Side-chain recognition of FluMu gp41 by a minibinder

The target was gp41, a protein of the Mu-like prophage FluMu. Its binding site was a mostly helical surface that mixed hydrophobic patches with polar and charged groups.

Target sequence: MKTRLKLGVLYNGTLHHDVLVKILTVGGECQAAEVISDLGLSDKETLSTAEQMLVDLAYLAQQVEFDGIPREAVTPAYLLDNLATDDYVLINNEINQLRKKRMGVSEDQETANEA

Starting minibinder, 94 residues: SRKKRQRKKLKKKMRKVMKKIRKVLEKGEKKRRQGDIKAATELLQEAQELLAELNDLLDELEDVGIEDEDAPDVFEYFLTISAVKRFARKIAAQ

This is the structural model for those sequences.
Amino acid sequence: MKTRLKLGVLYNGTLHHDVLVKILTVGGECQAAEVISDLGLSDKETLSTAEQMLVDLAYLAQQVEFDGIPREAVTPAYLLDNLATDDYVLINNEINQLRKKRMGVSEDQETANEA
Amino acid sequence: SRKKRQRKKLKKKMRKVMKKIRKVLEKGEKKRRQGDIKAATELLQEAQELLAELNDLLDELEDVGIEDEDAPDVFEYFLTISAVKRFARKIAAQ
């Protein structure tokens, strides 16, 4: 689902507003776990607030693509520093809407097949 | 207005449920650190049930209409979702 960020993210001096939001796949879950492990956070007993956010952002990074920003640049640290809280909420709301739409499309298709 | 009062009531309920979830997760983490994985798992299940209640409250808030003044509570909602998920991952790694 393509959407436009409210405040946008800064990359190489340019402000980017266009983001593709997508459902977390099994592959994305695995990739996030690898990133968390690479940060040394998978085995820590106690995480600071920032570390908790880095874990959360490792998963979010698998659900966004920013137009004009390479995938490898969209790290948890990048998002922590560059994603406004307004846009964090916006992205998560879009993820929720995308999930609802896919479940609704499946229900609508099943109903039409029965008619 | 009526919608403003409805949003205030729903946000108050959401804050109460999020507070309960935080307490349950805190207790669950204590049990996990003590090695009592059965008790920690039961507390995870309790947190997940409370999360279902919280999700229903957010759906009601969306039905009334979310305004810019509600953004901090919606942000806290997503942080609460993430906290439950993080604890679930810790339990699964045991």

Binder helix 3 supplied most of the starting interface. Its V74, F75 and F78 covered the target between T85 and N93, while its S82, R86 and R89 faced target Q52, V55, D56 and Y59. On the flanks, binder helix 1 reached the target loop at E45, and helix 2 reached target K100. All structures and effects described here were computed, and no binding was measured.

Step 1. The mutation F78M, in binder helix 3, underperformed the starting design in silico. The phenylalanine had rested against target N92 and N93, whereas the methionine variant could not be placed reliably on the target. A flexible chain was probably a poor substitute for a flat, rigid ring, and the starting design remained the current lead.

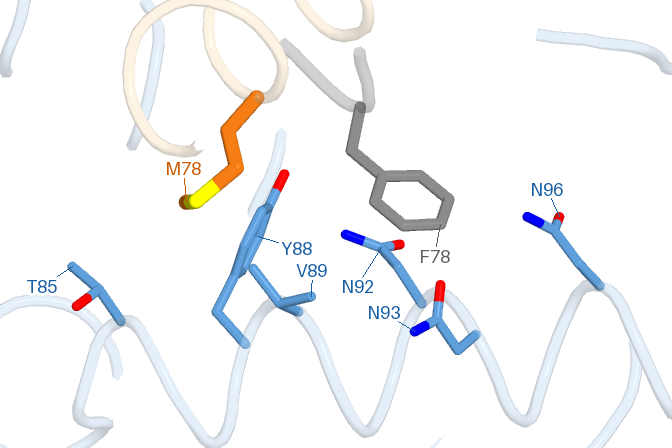
F78M beside target V89, N92 and N93, with the old side chain in gray, the new one in orange and target residues in blue. Each close-up shows one of several predicted models, with close polar atoms joined by dashes; the discussion ignores those that don't recur across predictions.

Step 2. F78Y, at the same position, was favored by the calculation and became the current lead. Tyrosine preserved the ring's contacts and added hydrogen bonds to the backbone of target N92 and N93 and to the N93 side chain. Its hydroxyl evidently suited this polar stretch of helix. Elsewhere, binder D68 gained a salt bridge with target K6.

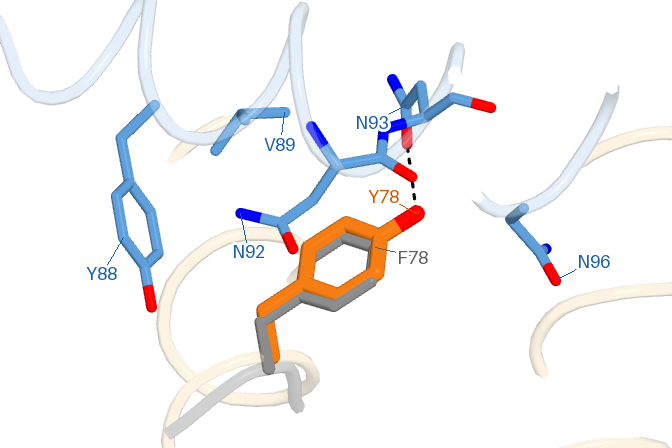
F78Y with target V89, N92 and N93.

Step 3. The calculation disfavored R86Q, farther along helix 3, and arginine was retained. It had formed a salt bridge with target D56 and a hydrogen bond to Q52 while lying against V55. The shorter, neutral glutamine kept only the V55 contact. The binder shifted and, despite new polar contacts elsewhere, lost both salt bridges to target K100, suggesting that R86 helped to position it.

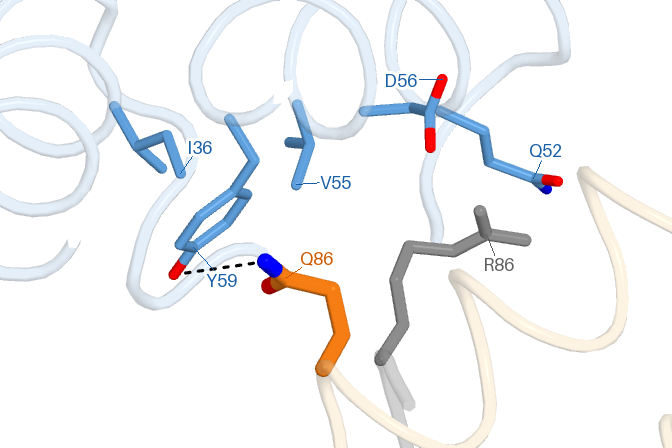
R86Q with target Q52, V55 and D56.

Step 4. S82N, in the middle of helix 3, outperformed the current lead in silico and was carried forward. Both side chains touched target D56, but asparagine also made a hydrogen bond to target Y88, presumably because its amide reached farther than the serine hydroxyl. A salt bridge also appeared between binder R32 and target E45.

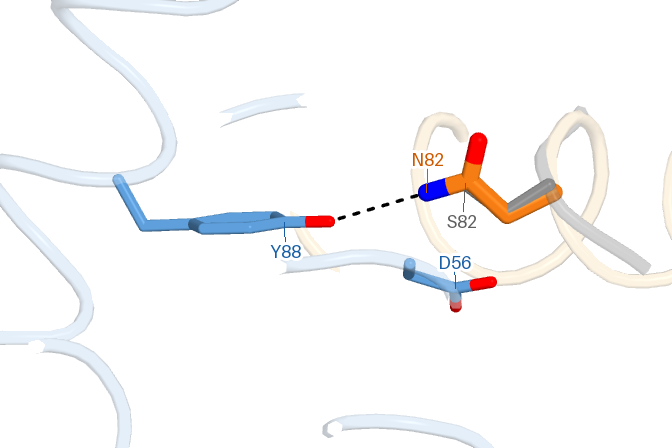
S82N with target D56 and Y88.

Step 5. R89Q, late in helix 3, was predicted to be harmful and was set aside. Arginine had lain against target Y59. Glutamine formed a hydrogen bond to that tyrosine instead, and binder N82 gained one to target D56. The added bonds may have been worth less than a long, cationic side chain against an aromatic ring.

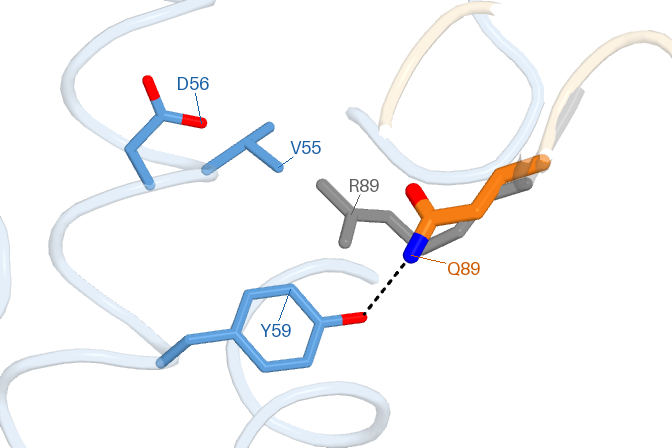
R89Q with target V55, D56 and Y59.

Step 6. In helix 1, R33F underperformed in silico and was not kept. A hydrogen bond to target T46 gave way to a ring resting on target E45, while binder R32 and K90 lost their polar contacts with that glutamate. Those neighboring losses may have mattered more than the ring itself.

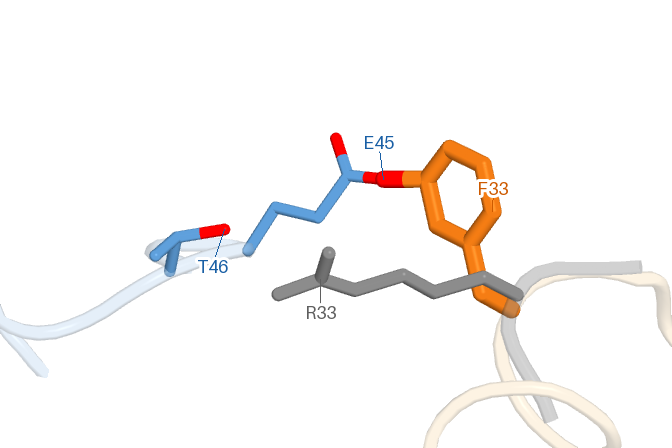
R33F with target E45 and T46.

Step 7. A71I, early in helix 3, was predicted to be helpful and joined the current lead. Alanine had scarcely reached target D86 and V89, whereas isoleucine fitted against both. The larger, branched side chain probably extended the hydrophobic patch that binder V74 and F75 formed around target V89.

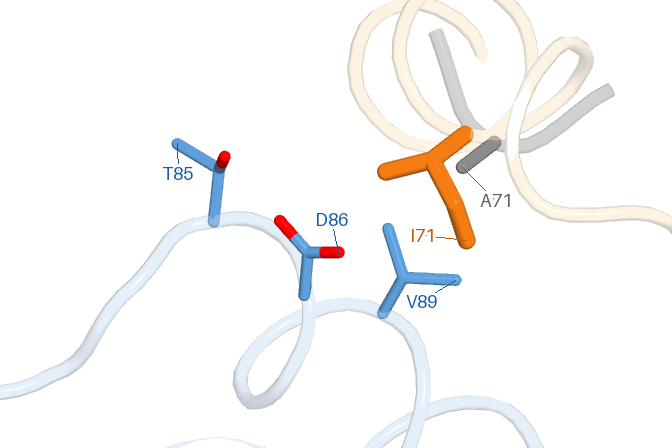
A71I with target T85, D86 and V89.

Step 8. R86W was strongly disfavored by the calculation, and arginine stayed. Tryptophan contacted target I36 and V55 but gave up the bonds to target Q52 and D56. The binder moved, losing salt bridges on both flanks. As with glutamine, the likely fault was the absence of a long, positive side chain opposite D56, here perhaps compounded by bulk.

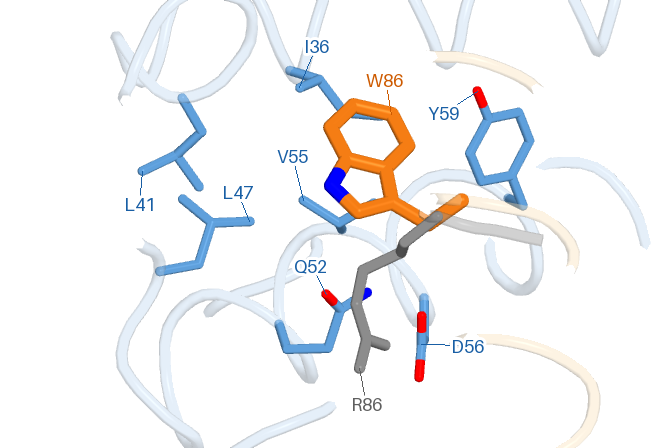
R86W with target I36, Q52, V55 and D56.

Step 9. E62Q, in helix 2, was predicted to be harmless, and the current lead stood. The glutamate's salt bridge with target K100 was replaced by glancing contacts with target N93, Q97 and K100. That bridge apparently contributed little, as is common for ion pairs exposed to water.

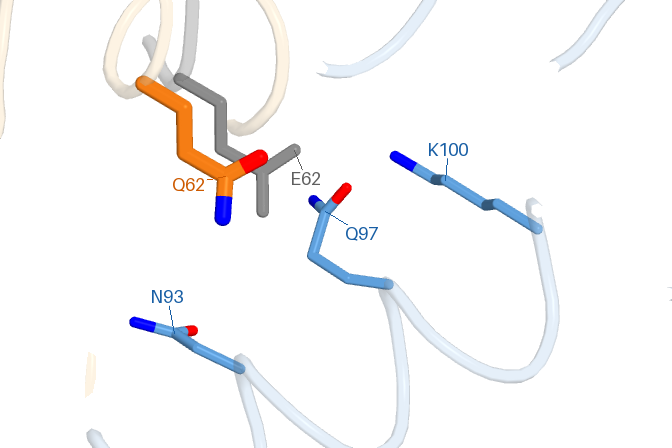
E62Q with target N93, Q97 and K100.

Step 10. The charge reversal D59R, also in helix 2, made little difference in silico and was not adopted. It removed the other salt bridge to target K100, and the arginine found no lasting partner. Either this bridge was also dispensable, or new contacts from binder R33 to the target E45 backbone and from binder Y78 to target V89 compensated.

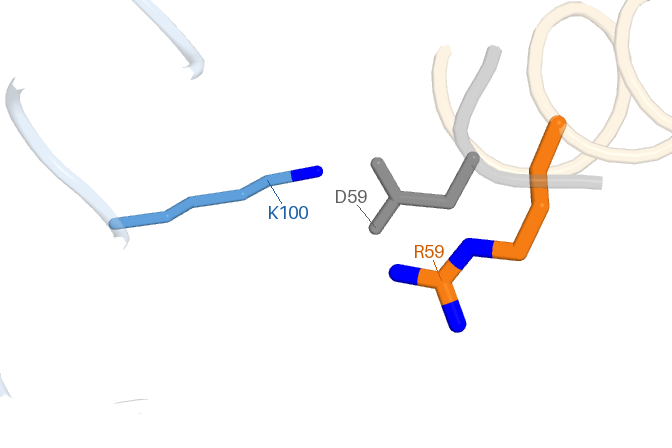
D59R with target K100.

Step 11. F75V, in helix 3, underperformed the current lead in silico and was dropped. Phenylalanine had spanned target T85, Y88 and V89, but valine reached only the first two. The binder shifted and its helix 1 contacts rearranged, which suggested that the broad ring helped to seat it.

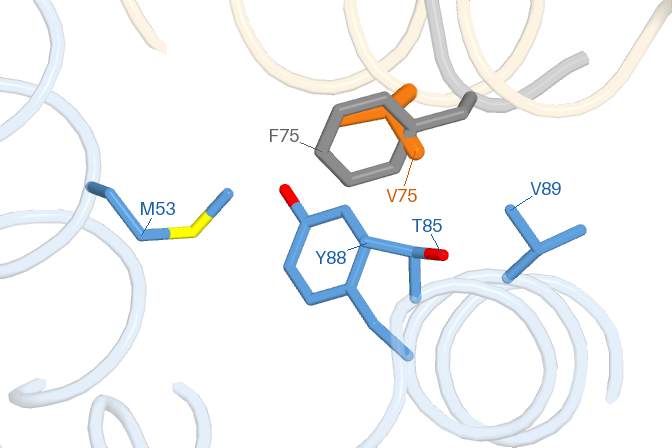
F75V with target T85, Y88 and V89.

Step 12. Together, R32K in helix 1, E62L in helix 2 and I81K in helix 3 were favored by the calculation, and all three entered the current lead. Position 62 exchanged its salt bridge with target K100 for nonpolar contact with target N93. Position 32 lost its bridge to target E45, and position 81 had no persistent target contact before or after. Binder E29 no longer sat near the like charge of target E45, while binder R33 lost its hydrogen bond to target T46. Better packing or reduced repulsion could have helped, but no single mutation could be credited.

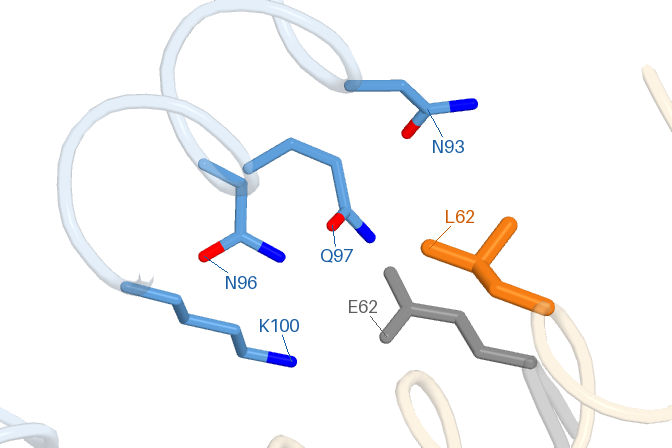
E62L with target N93, Q97 and K100.

Step 13. The calculation was indifferent to R33K, so arginine remained. Both side chains merely grazed target E45, and exchanging one positive residue for another presumably left little to change.

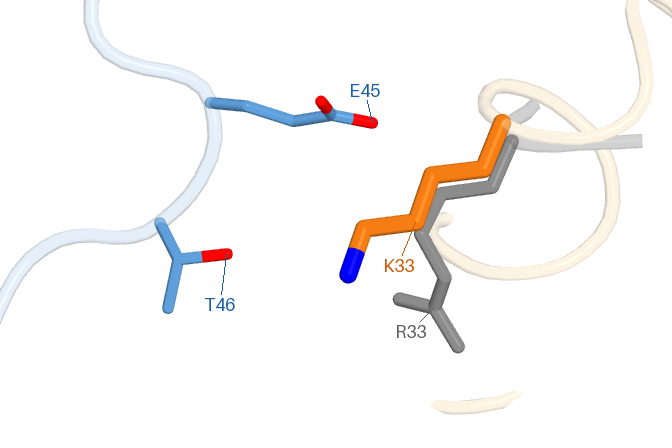
R33K with target E45 and T46.

Step 14. A52E in helix 2, combined with I71V and V74Q in helix 3, was predicted to be harmful, and none was retained. Binder position 52 made no lasting target contact in either form. The shorter V71 kept target D86 but lost V89, while Q74 stayed against V89 and added a hydrogen bond to target N93. Binder L62 lost its own contact with N93. Thinner hydrophobic cover around V89 was a plausible cause, although the mutations were not tested separately.

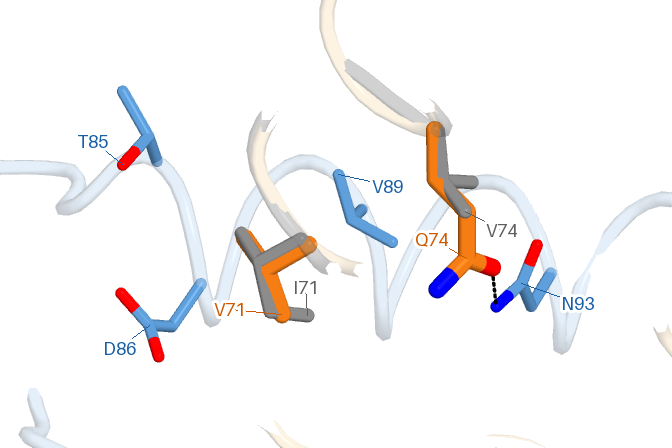
I71V and V74Q with target D86, V89 and N93.

Step 15. The combination of D59S, I71N and Y78N underperformed by a wide margin in silico and was discarded. The original residues had paired with target K100, covered D86 and V89, and bonded to N92 and N93, respectively. The variant had no dependable placement on the target. Since position 59 had tolerated a charge reversal, losing the isoleucine, the tyrosine or both was the likelier cause.

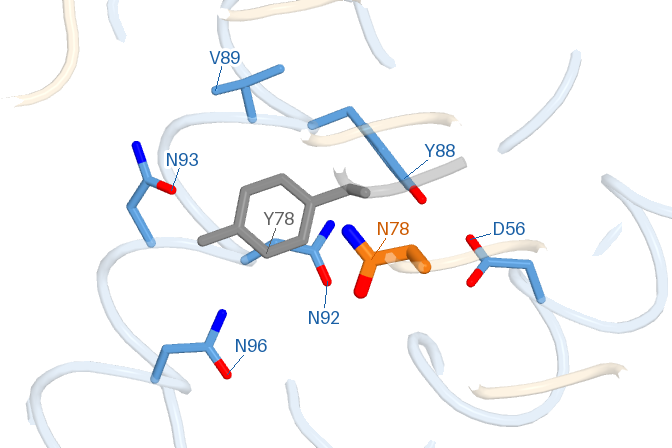
Y78N with target V89, N92 and N93.

Step 16. R33Y was neutral in the calculation and was not carried forward. Tyrosine settled against target E45, which arginine had only brushed. Phenylalanine had made a similar contact in step 6 and been disfavored, possibly because that earlier design still had polar bonds to this loop to lose.

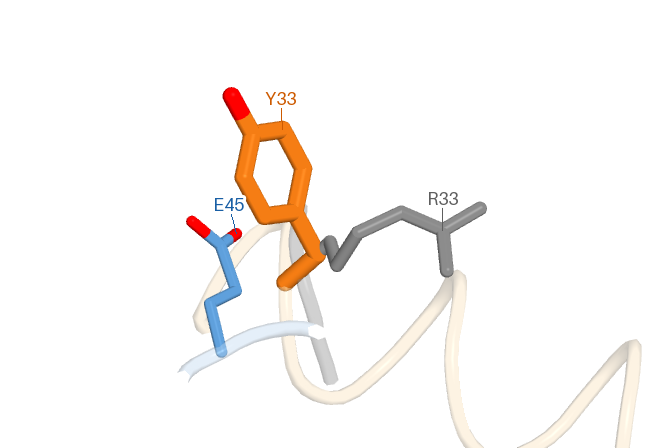
R33Y with target E45.

Step 17. K90S, near the end of helix 3, was predicted to be harmless and left the current lead in place. Lysine had only skimmed target E45, and serine made no stable contact, consistent with a peripheral position.

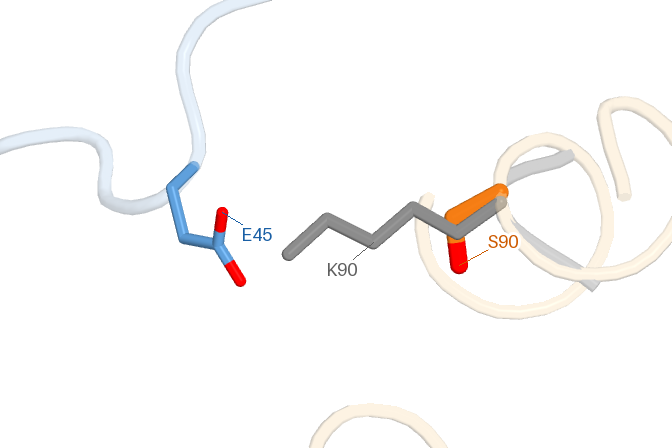
K90S with target E45.

The best design overall came from step 12 and carried R32K, E62L, A71I, F78Y, I81K and S82N. It far outperformed the starting design in silico, and its interface was predicted with confidence.

Final sequence: SRKKRQRKKLKKKMRKVMKKIRKVLEKGEKKKRQGDIKAATELLQEAQELLAELNDLLDELLDVGIEDEDIPDVFEYYLTKNAVKRFARKIAAQ

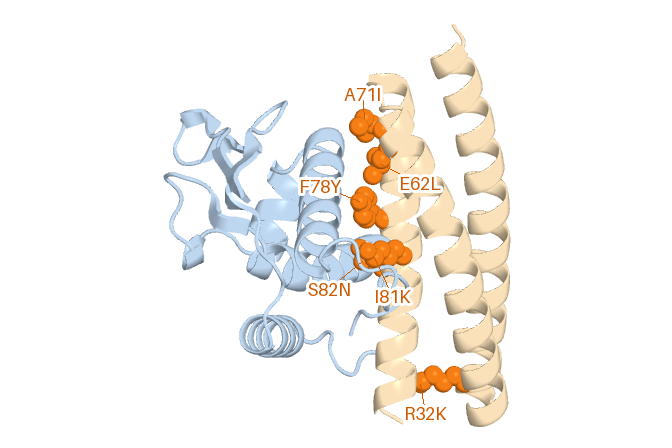
The final complex, with the target in pale blue, the binder in pale orange and side chains that differ from the start as orange spheres.

For this target, the predictions favored an interface carried by binder helix 3. At one end, they preferred hydrophobic side chains large enough to surround target V89: isoleucine at 71, valine at 74 and phenylalanine at 75. In the middle, they rewarded close packing combined with hydrogen bonding, from tyrosine at 78 to target N92 and N93, and from asparagine at 82 to target Y88. At the other end, they favored long, positive side chains, with arginine at 86 engaging target Q52 and D56 and arginine at 89 lying against target Y59.

The flanks appeared more tolerant. Either salt bridge to target K100 could be removed singly at little predicted cost, and binder positions 33 and 90 accepted substitutions in the final design. The predictions argued against removing the rings at 75 or 78, replacing the arginines at 86 or 89 with neutral residues and, on the evidence of combined mutations, making the patch at 71 and 74 smaller or more polar.